Sequence edits to a minibinder against a Clostridium aldehyde dehydrogenase family protein

The target is an aldehyde dehydrogenase family protein from Clostridium, possibly a single domain of it.

Target sequence: MIVKKPIQYAVIIDRQGDCGVFDTMEDAIKLAHVACEKYKQYSEQRKNEIVDSVIKELELHLEEVSLMTCKENGASSYNNILYNNTNALDKCLNDNYLESRFSIINGDNSYTVNGVIVEASNPIETIIRNSILMLKAGHAVVFSSNEDVKEVFSYTIKLINRAIEAVGGPRNLVVTVKKPSVESTDILISHERITLISAIDNQDTRKIAL

Starting binder: MKEPLKNTNKDGSYSIQFFSGNELVVKIVSNDKKYKRQMKRILREFAGEKGLSSEETYRKLDELVKELQEEN

Here is the predicted structure of the unmutated complex.
Amino acid sequence: MIVKKPIQYAVIIDRQGDCGVFDTMEDAIKLAHVACEKYKQYSEQRKNEIVDSVIKELELHLEEVSLMTCKENGASSYNNILYNNTNALDKCLNDNYLESRFSIINGDNSYTVNGVIVEASNPIETIIRNSILMLKAGHAVVFSSNEDVKEVFSYTIKLINRAIEAVGGPRNLVVTVKKPSVESTDILISHERITLISAIDNQDTRKIAL
Amino acid sequence: MKEPLKNTNKDGSYSIQFFSGNELVVKIVSNDKKYKRQMKRILREFAGEKGLSSEETYRKLDELVKELQEEN
Repeated sequence: MIVKKPIQYAVIIDRQGDCGVFDTMEDAIKLAHVACEKYKQYSEQRKNEIVDSVIKELELHLEEVSLMTCKENGASSYNNILYNNTNALDKCLNDNYLESRFSIINGDNSYTVNGVIVEASNPIETIIRNSILMLKAGHAVVFSSNEDVKEVFSYTIKLINRAIEAVGGPRNLVVTVKKPSVESTDILISHERITLISAIDNQDTRKIAL
Repeated sequence: MKEPLKNTNKDGSYSIQFFSGNELVVKIVSNDKKYKRQMKRILREFAGEKGLSSEETYRKLDELVKELQEEN
């Protein structure tokens, strides 16, 4: 649908998403691509400022999103979730860690909009790692989550987007869909603009029983 | 200042990376239509409503890697 002359704000369809959270995967991918094209032109210093803003925002909300995760997926161990999220964020402050992970993600090819499929009871750890790595690398990222964590996932994506915009970054560098589904994930897997998919299983959180 | 990153895979390749937590377990890159279709099929099975377990996904991806290596 094309809006030739907007009848002010009341008729405009919310196809621009809500702070990185979209109704459709097609729009999420398209707007992430637009954001990445702007972001590529940013200096290394500006990209670092954006990453620092995101880290600070996530740090301020770590306890909140950890508790939301426990409540949403029925997990019993808030302390383990908070520990894992804190550890993920702390590792993103380590330049050697980021450089090694960047090499793994980028490999021999350059990617600008990357897909991440998250099948995990604690998705926040994955959001932290992949968002910060991709933003540092100059990429946009499109997440597909599962139904069990959709609310905290969306909340965390909004925090990240607000932090990016707060220091002048482009909208929609880090995006997801509001209602994940088999259909929306299939669009991500098959989309012509997506040439790298990272599929992540957080089963490792179970082995901490040692 | 680092050199800008390239935008897309110019050889038509598709890449998957399968992680168990923080550890990269499988990485596959191919521009062959057969292998791209198989990679996407495995991803759909992993991400479906009753998706493949991590072990089953790893096993299928590992078998695909072996096929790719044998063709070289």

Every structure and effect described here comes from computational prediction rather than measurement.

1. The first round changes binder Gln17 to Tyr and gives a much poorer predicted binder than the starting design, which remains the baseline. Gln17, in the binder's first strand, hydrogen-bonds to the backbone of target Ile104 and Ile105 while its own backbone pairs with target Ile197 and Ala199. The variant cannot be placed reliably, perhaps because a rigid ring does not fit where the slender amide does.

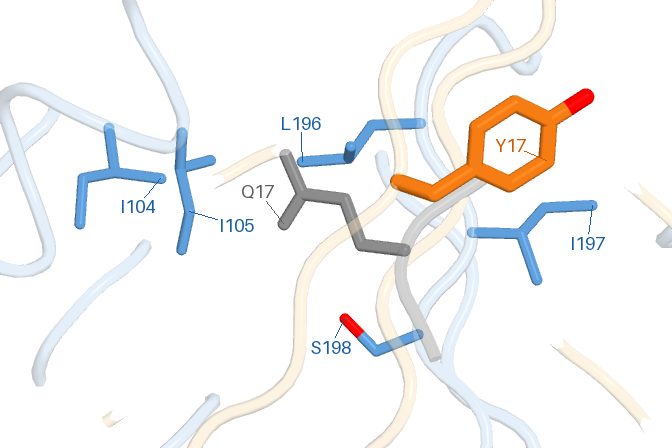
Gln17 to Tyr beside target Ile104, Ile105 and Leu196 to Ser198, with the old side chain gray, the new one orange and target residues blue. These views use one predicted model apiece and draw its polar contacts as dashes; some don't hold up in repeat predictions, and the text doesn't count them.

2. Phe18 to Asp also makes a far poorer predicted binder and is dropped. Phe18, on the same strand, rests against target Ala199, whereas the variant has no dependable binding position. Burying a carboxylate against this nonpolar spot is probably costly.

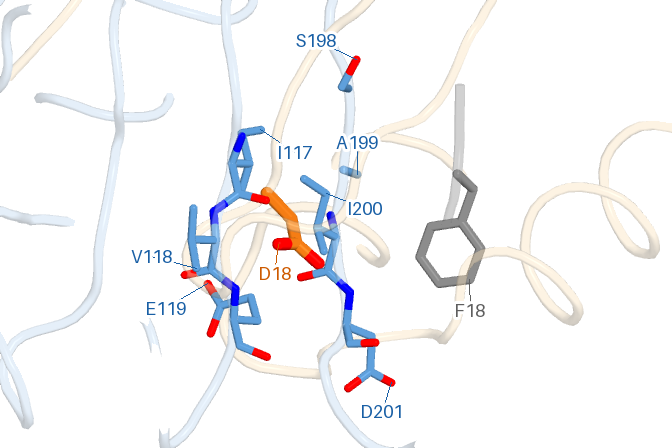
Phe18 to Asp, overlaid on the earlier pose, near target Ile117, Glu119, Ala199 and Asp201.

3. With Leu5 to His and Leu43 to Tyr, the design is a much poorer predicted binder, and the baseline stands. Loop residue Leu5 has no consistent target contact, but Leu43, in the first helix, lies against target Ile189 and Ile197. The variant's placement is uncertain. Crowding of these isoleucines is plausible, although neither edit is tested alone.

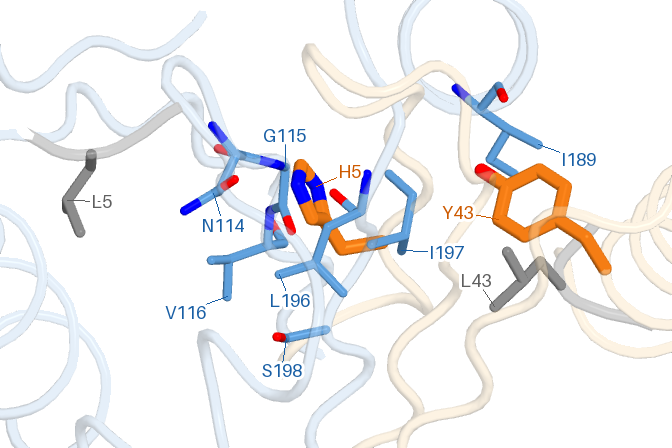
Leu5 to His and Leu43 to Tyr, overlaid on the earlier pose, with target residues including Ile189 and Ile197.

4. Tyr14 to Leu with Leu43 to Phe yields a far poorer predicted binder and is discarded. Tyr14, in the first strand, hydrogen-bonds to the backbone of target Ile189 and touches target Thr195. Leucine lacks the hydroxyl, and phenylalanine adds bulk at binder position 43. Either could explain why no convincing complex emerges.

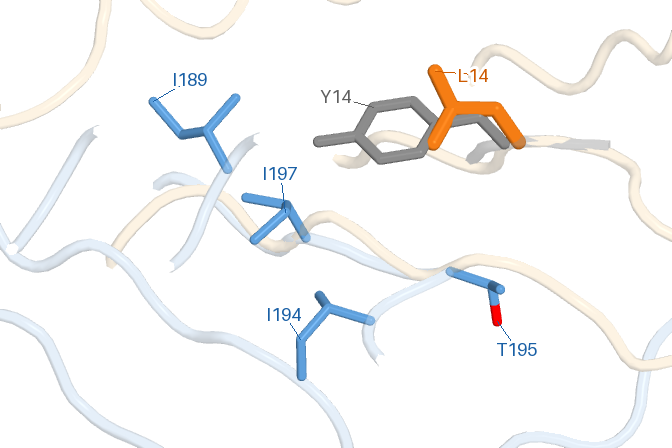
Tyr14 to Leu, overlaid on the earlier pose, beside target Ile189, Ile194, Thr195 and Ile197.

5. This round combines Asn7 to Ile, Gln17 to Tyr and Ser54 to Pro, and the result, a much poorer predicted binder, is set aside. Asn7 is a loop residue without a regular target partner, while Ser54, in the second helix, hydrogen-bonds to target Asp201. The variant has no reliable placement. Tyr17 alone does the same in round 1, so little can be inferred about the other edits.

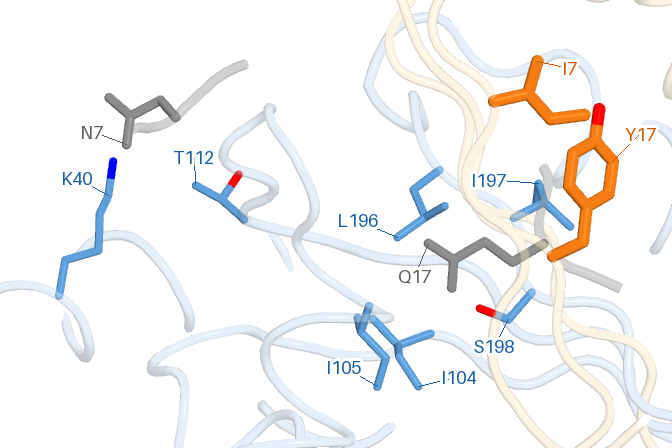
Gln17 to Tyr and Asn7 to Ile, overlaid on the earlier pose, with target residues including Ile104, Ile105 and Thr112.

6. Leu5 to Lys with Ser15 to Val gives a better predicted binder, which becomes the baseline. Binder position 5 stays free of lasting contacts. Val15 gives up serine's hydrogen bond to target Tyr111 but still pairs with the backbone of target Thr195 and Ile197 and touches target Leu196, a contact binder Gln17 loses. Valine may help because it favors strands and suits a leucine neighbor, though Lys5 could also contribute.

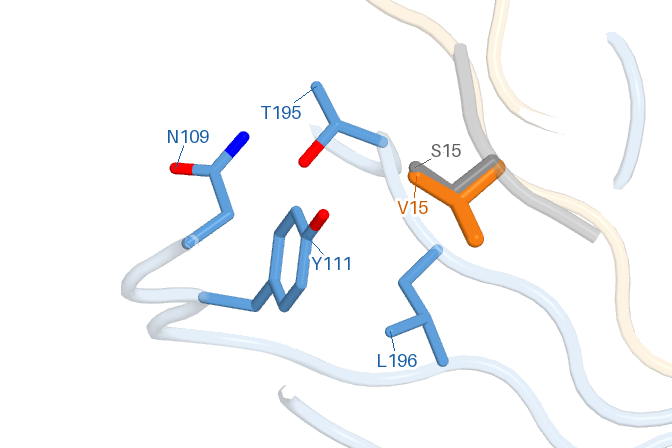
Ser15 to Val beside target Asn109, Tyr111, Thr195 and Leu196.

7. Val15 to Tyr plus Gln17 to Trp produces a far poorer predicted binder, and neither edit is kept. The old residues pair with the target strand from Thr195 to Ala199 and touch target Leu196 and Ile105. The binder now sits differently, with neither new residue holding a contact. Two large rings on one face of the strand probably keep the backbones apart.

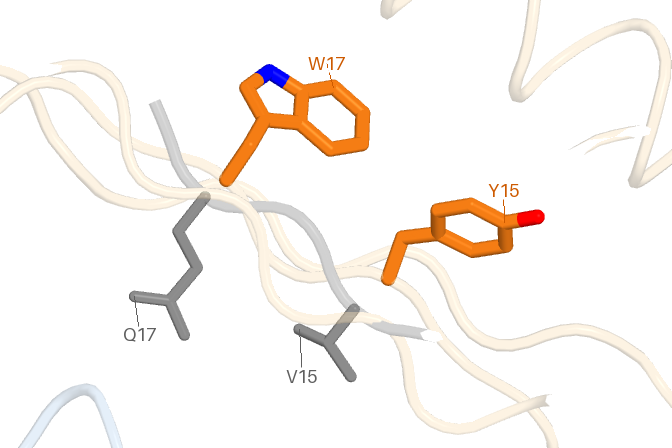
Gln17 to Trp and Val15 to Tyr, with the old binder overlaid on the new pose and no target residue near enough to draw.

8. Val29 to Ala makes a better predicted binder and is carried forward. This position, in the binder's second strand, has no persistent target contact before or after. Binder Gln17 regains its contact with target Leu196, which may reflect a small adjustment of the fold, but the contacts offer no direct explanation.

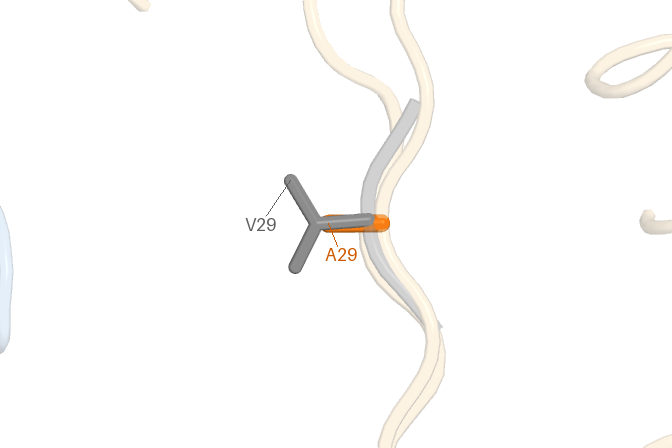
Val29 to Ala, with no target residue near enough to draw.

9. Phe18 to Leu leaves an essentially equivalent predicted binder, so the baseline keeps Phe18. Leucine covers target Ala199 as phenylalanine does, and binder Asn9 picks up a contact with target Asn109. Given round 2, this site appears to need nonpolar character more than an aromatic ring.

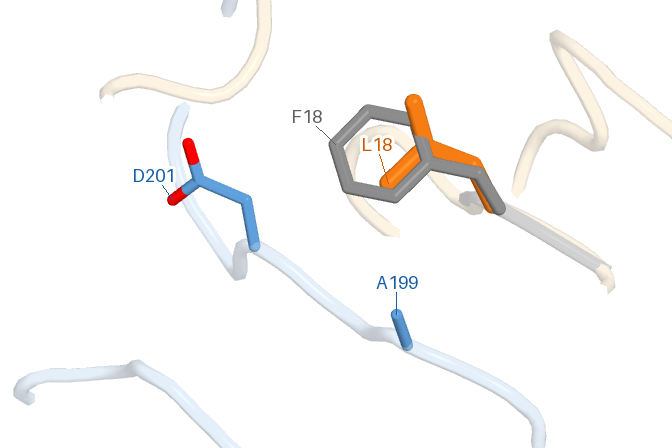
Leu in place of Phe18, beside target Ala199 and Asp201.

10. Phe18 to Met with Ala47 to Gly gives a much poorer predicted binder and is not retained. Met18 still meets target Ala199, and position 47, in the first helix, only grazes target Ile117, Glu119 and Thr185 either way. Binder Gln17 gains contact with target Ile105, while binder Phe46 loses target Asp201. Glycine may loosen the helix carrying Phe46, but methionine's share cannot be separated.

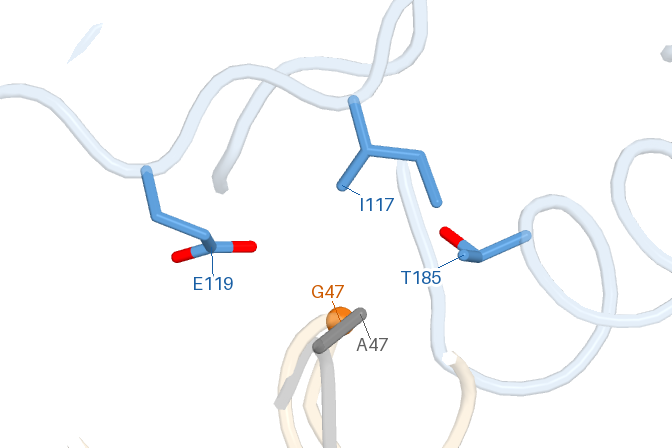
Ala47 to Gly near target Ile117, Glu119 and Thr185.

11. Phe18 to Tyr, Glu23 to Asp and Leu43 to Arg together make a far poorer predicted binder, leaving the baseline unchanged. Glu23, in the second strand, has no regular contact, but the other two edits add polarity at nonpolar sites: a hydroxyl by target Ala199 and a charge by target Ile189 and Ile197. Either may be why the complex cannot be modelled with confidence.

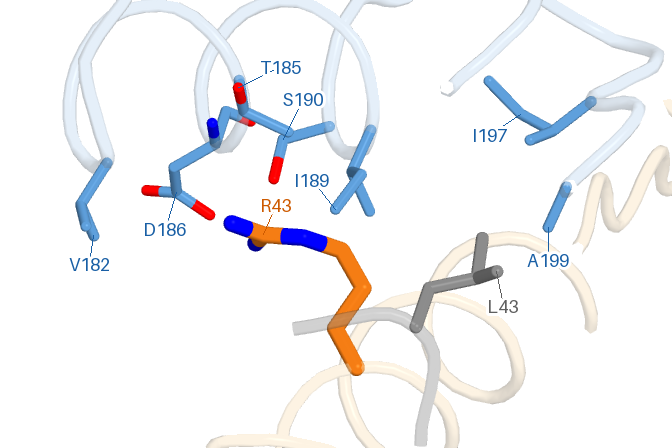
Leu43 to Arg, overlaid on the earlier pose, with target residues including Asp186, Ile189 and Ile197.

12. The combination of Lys6 to Thr, Phe18 to Leu and Lys27 to Glu is a poorer predicted binder and is dropped. Loop position 6 loses a glancing contact with target Glu192, and Leu18 keeps target Ala199. In the second strand, Lys27 hydrogen-bonds to the backbone of target Ile104, whereas Glu27 merely touches that residue. Binder Asn22 also loses its bond to target Arg101, though binder Ala47 gains contact with target Ile117. Because Leu18 alone is neutral, the lysine edits are likelier causes, especially as glutamate cannot donate a hydrogen bond to a carbonyl.

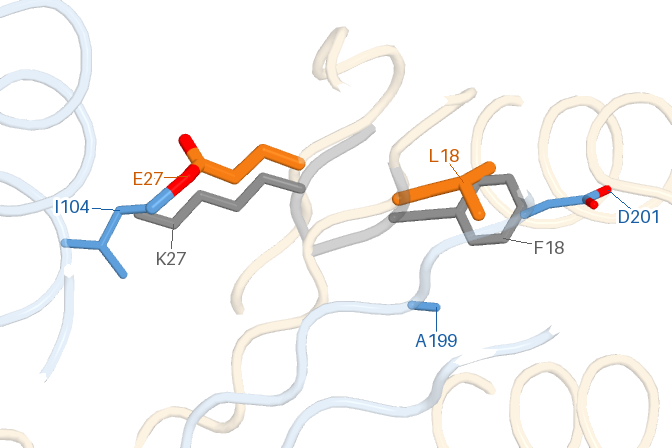
Phe18 to Leu and Lys27 to Glu, with target Ile104, Ala199 and Asp201.

13. Phe46 to Leu with Ser54 to Gln results in a much poorer predicted binder, and both are discarded. Phe46, in the first helix, spans target Ile117, Glu119, Ala199 and Asp201, but leucine only brushes Ala199. Ser54 hydrogen-bonds to target Asp201 and Arg206, while glutamine scarcely reaches target Gln203 and Asp204. A bond gained between binder Gln17 and target Ile105 apparently cannot offset these losses.

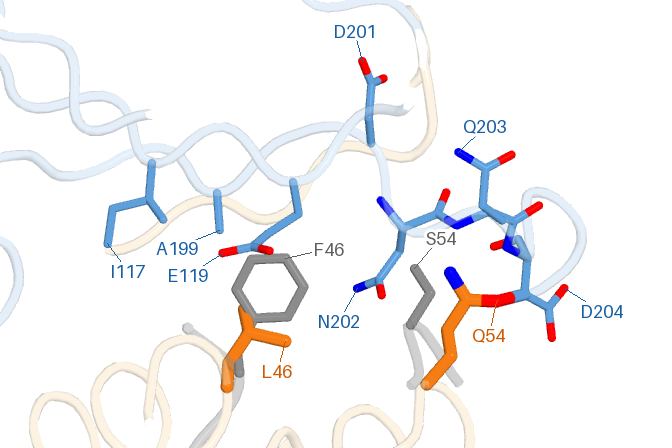
Ser54 to Gln and Phe46 to Leu, with target Ile117, Glu119, Ala199 and Asp201 to Asp204.

14. On its own, Phe46 to Glu gives a far poorer predicted binder and is not kept. Glutamate holds none of the ring's contacts, and the binder shifts, bringing its Leu52 against target Ala199. The loss of a broad nonpolar surface probably matters, compounded by repulsion from target Glu119 and Asp201.

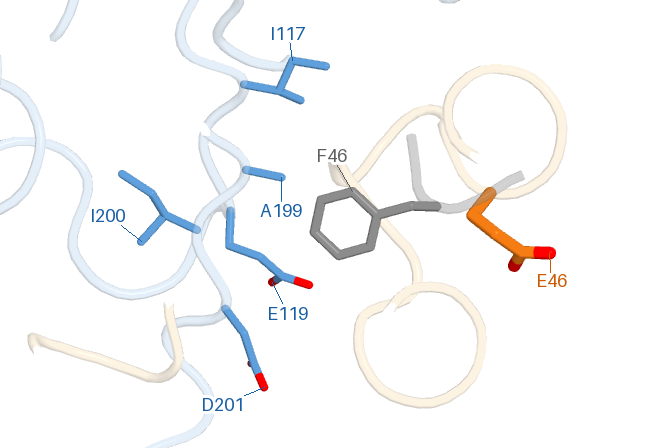
Phe46 to Glu near target Ile117, Glu119 and Ala199 to Asp201.

15. Tyr14 to Ala, Leu43 to Asn and Gly48 to Glu make a much poorer predicted binder, so the baseline holds. The first two edits remove the groups that bond to and cover target Ile189, and the third adds a charge to a loop that skims target Val182. No trustworthy placement is found. Lost packing is a reasonable explanation, but no single edit can be blamed.

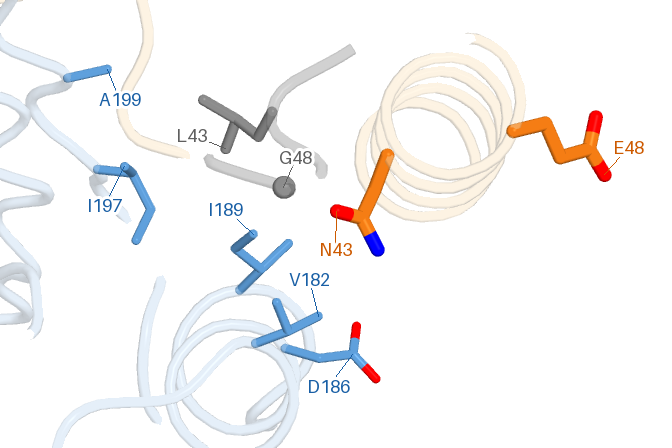
Leu43 to Asn and Gly48 to Glu, overlaid on the earlier pose, with target Val182, Asp186, Ile189, Ile197 and Ala199.

16. Ile16 to Val, Phe19 to Tyr and Glu55 to Trp give a better predicted binder, and all are adopted. In the first strand, position 16 remains in slight contact with target Ile197. Tyr19 loses contact with target Arg101 but keeps target Ser198 and Ile200 and the backbone bonds to Ala199 and Asp201. In the second helix, Trp55 loses glutamate's marginal contacts with target Arg206 and Leu210. Binder Phe18 now also touches target Asp201, but the contacts do not reveal which edit helps.

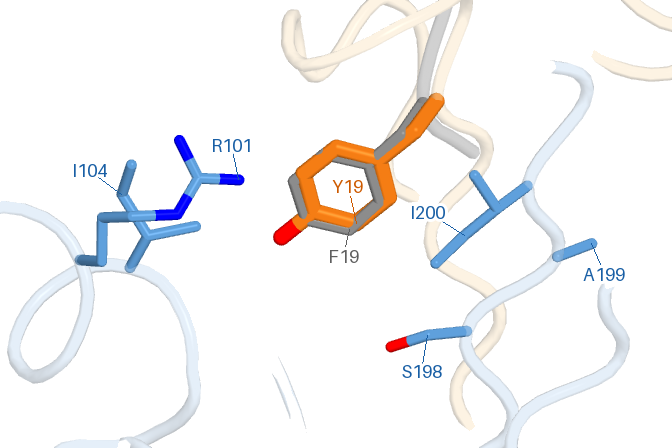
Phe19 to Tyr beside target Arg101, Ile104 and Ser198 to Ile200.

The round 16 design is the best overall and a far better predicted binder than the start, with a confidently modelled interface. It carries Leu5 to Lys, Ser15 to Val, Ile16 to Val, Phe19 to Tyr, Val29 to Ala and Glu55 to Trp.

Final binder: MKEPKKNTNKDGSYVVQFYSGNELVVKIASNDKKYKRQMKRILREFAGEKGLSSWETYRKLDELVKELQEEN

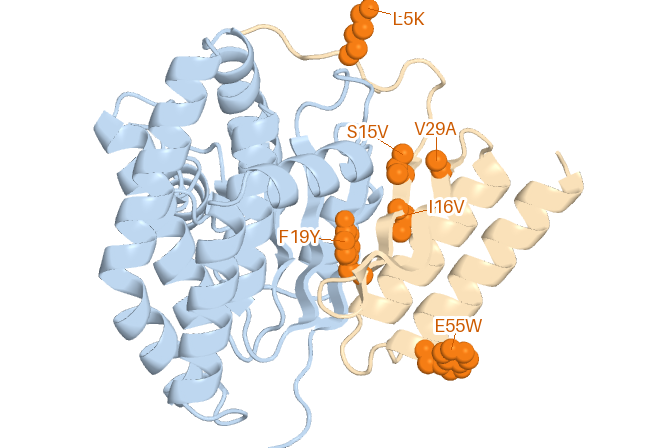
The final complex, with the target pale blue, the binder pale orange and side chains that differ from the start as orange spheres.

The predictions favor a binder whose first strand pairs backbone to backbone with target Thr195 to Asp201. Along that binder strand, they favor a compact residue such as valine at 15, glutamine at 17, phenylalanine or leucine at 18 and an aromatic ring at 19. Binder Tyr14 and Leu43 cover target Ile189 and Ile197, and binder Phe46 supplies a broad ring over target Ile117 and Ala199. Binder Ser54 bonds to target Asp201, although it, Tyr14 and Leu43 are only ever edited alongside other residues. Binder Asn22 with target Arg129 and binder Arg44 with target Asp186 provide polar contacts that remain untested. The predictions disfavor bulky rings at binder position 17 and acidic side chains at 18 or 46 and, less certainly, aromatic or polar replacements for Leu43, glycine at 47 and glutamate at 27.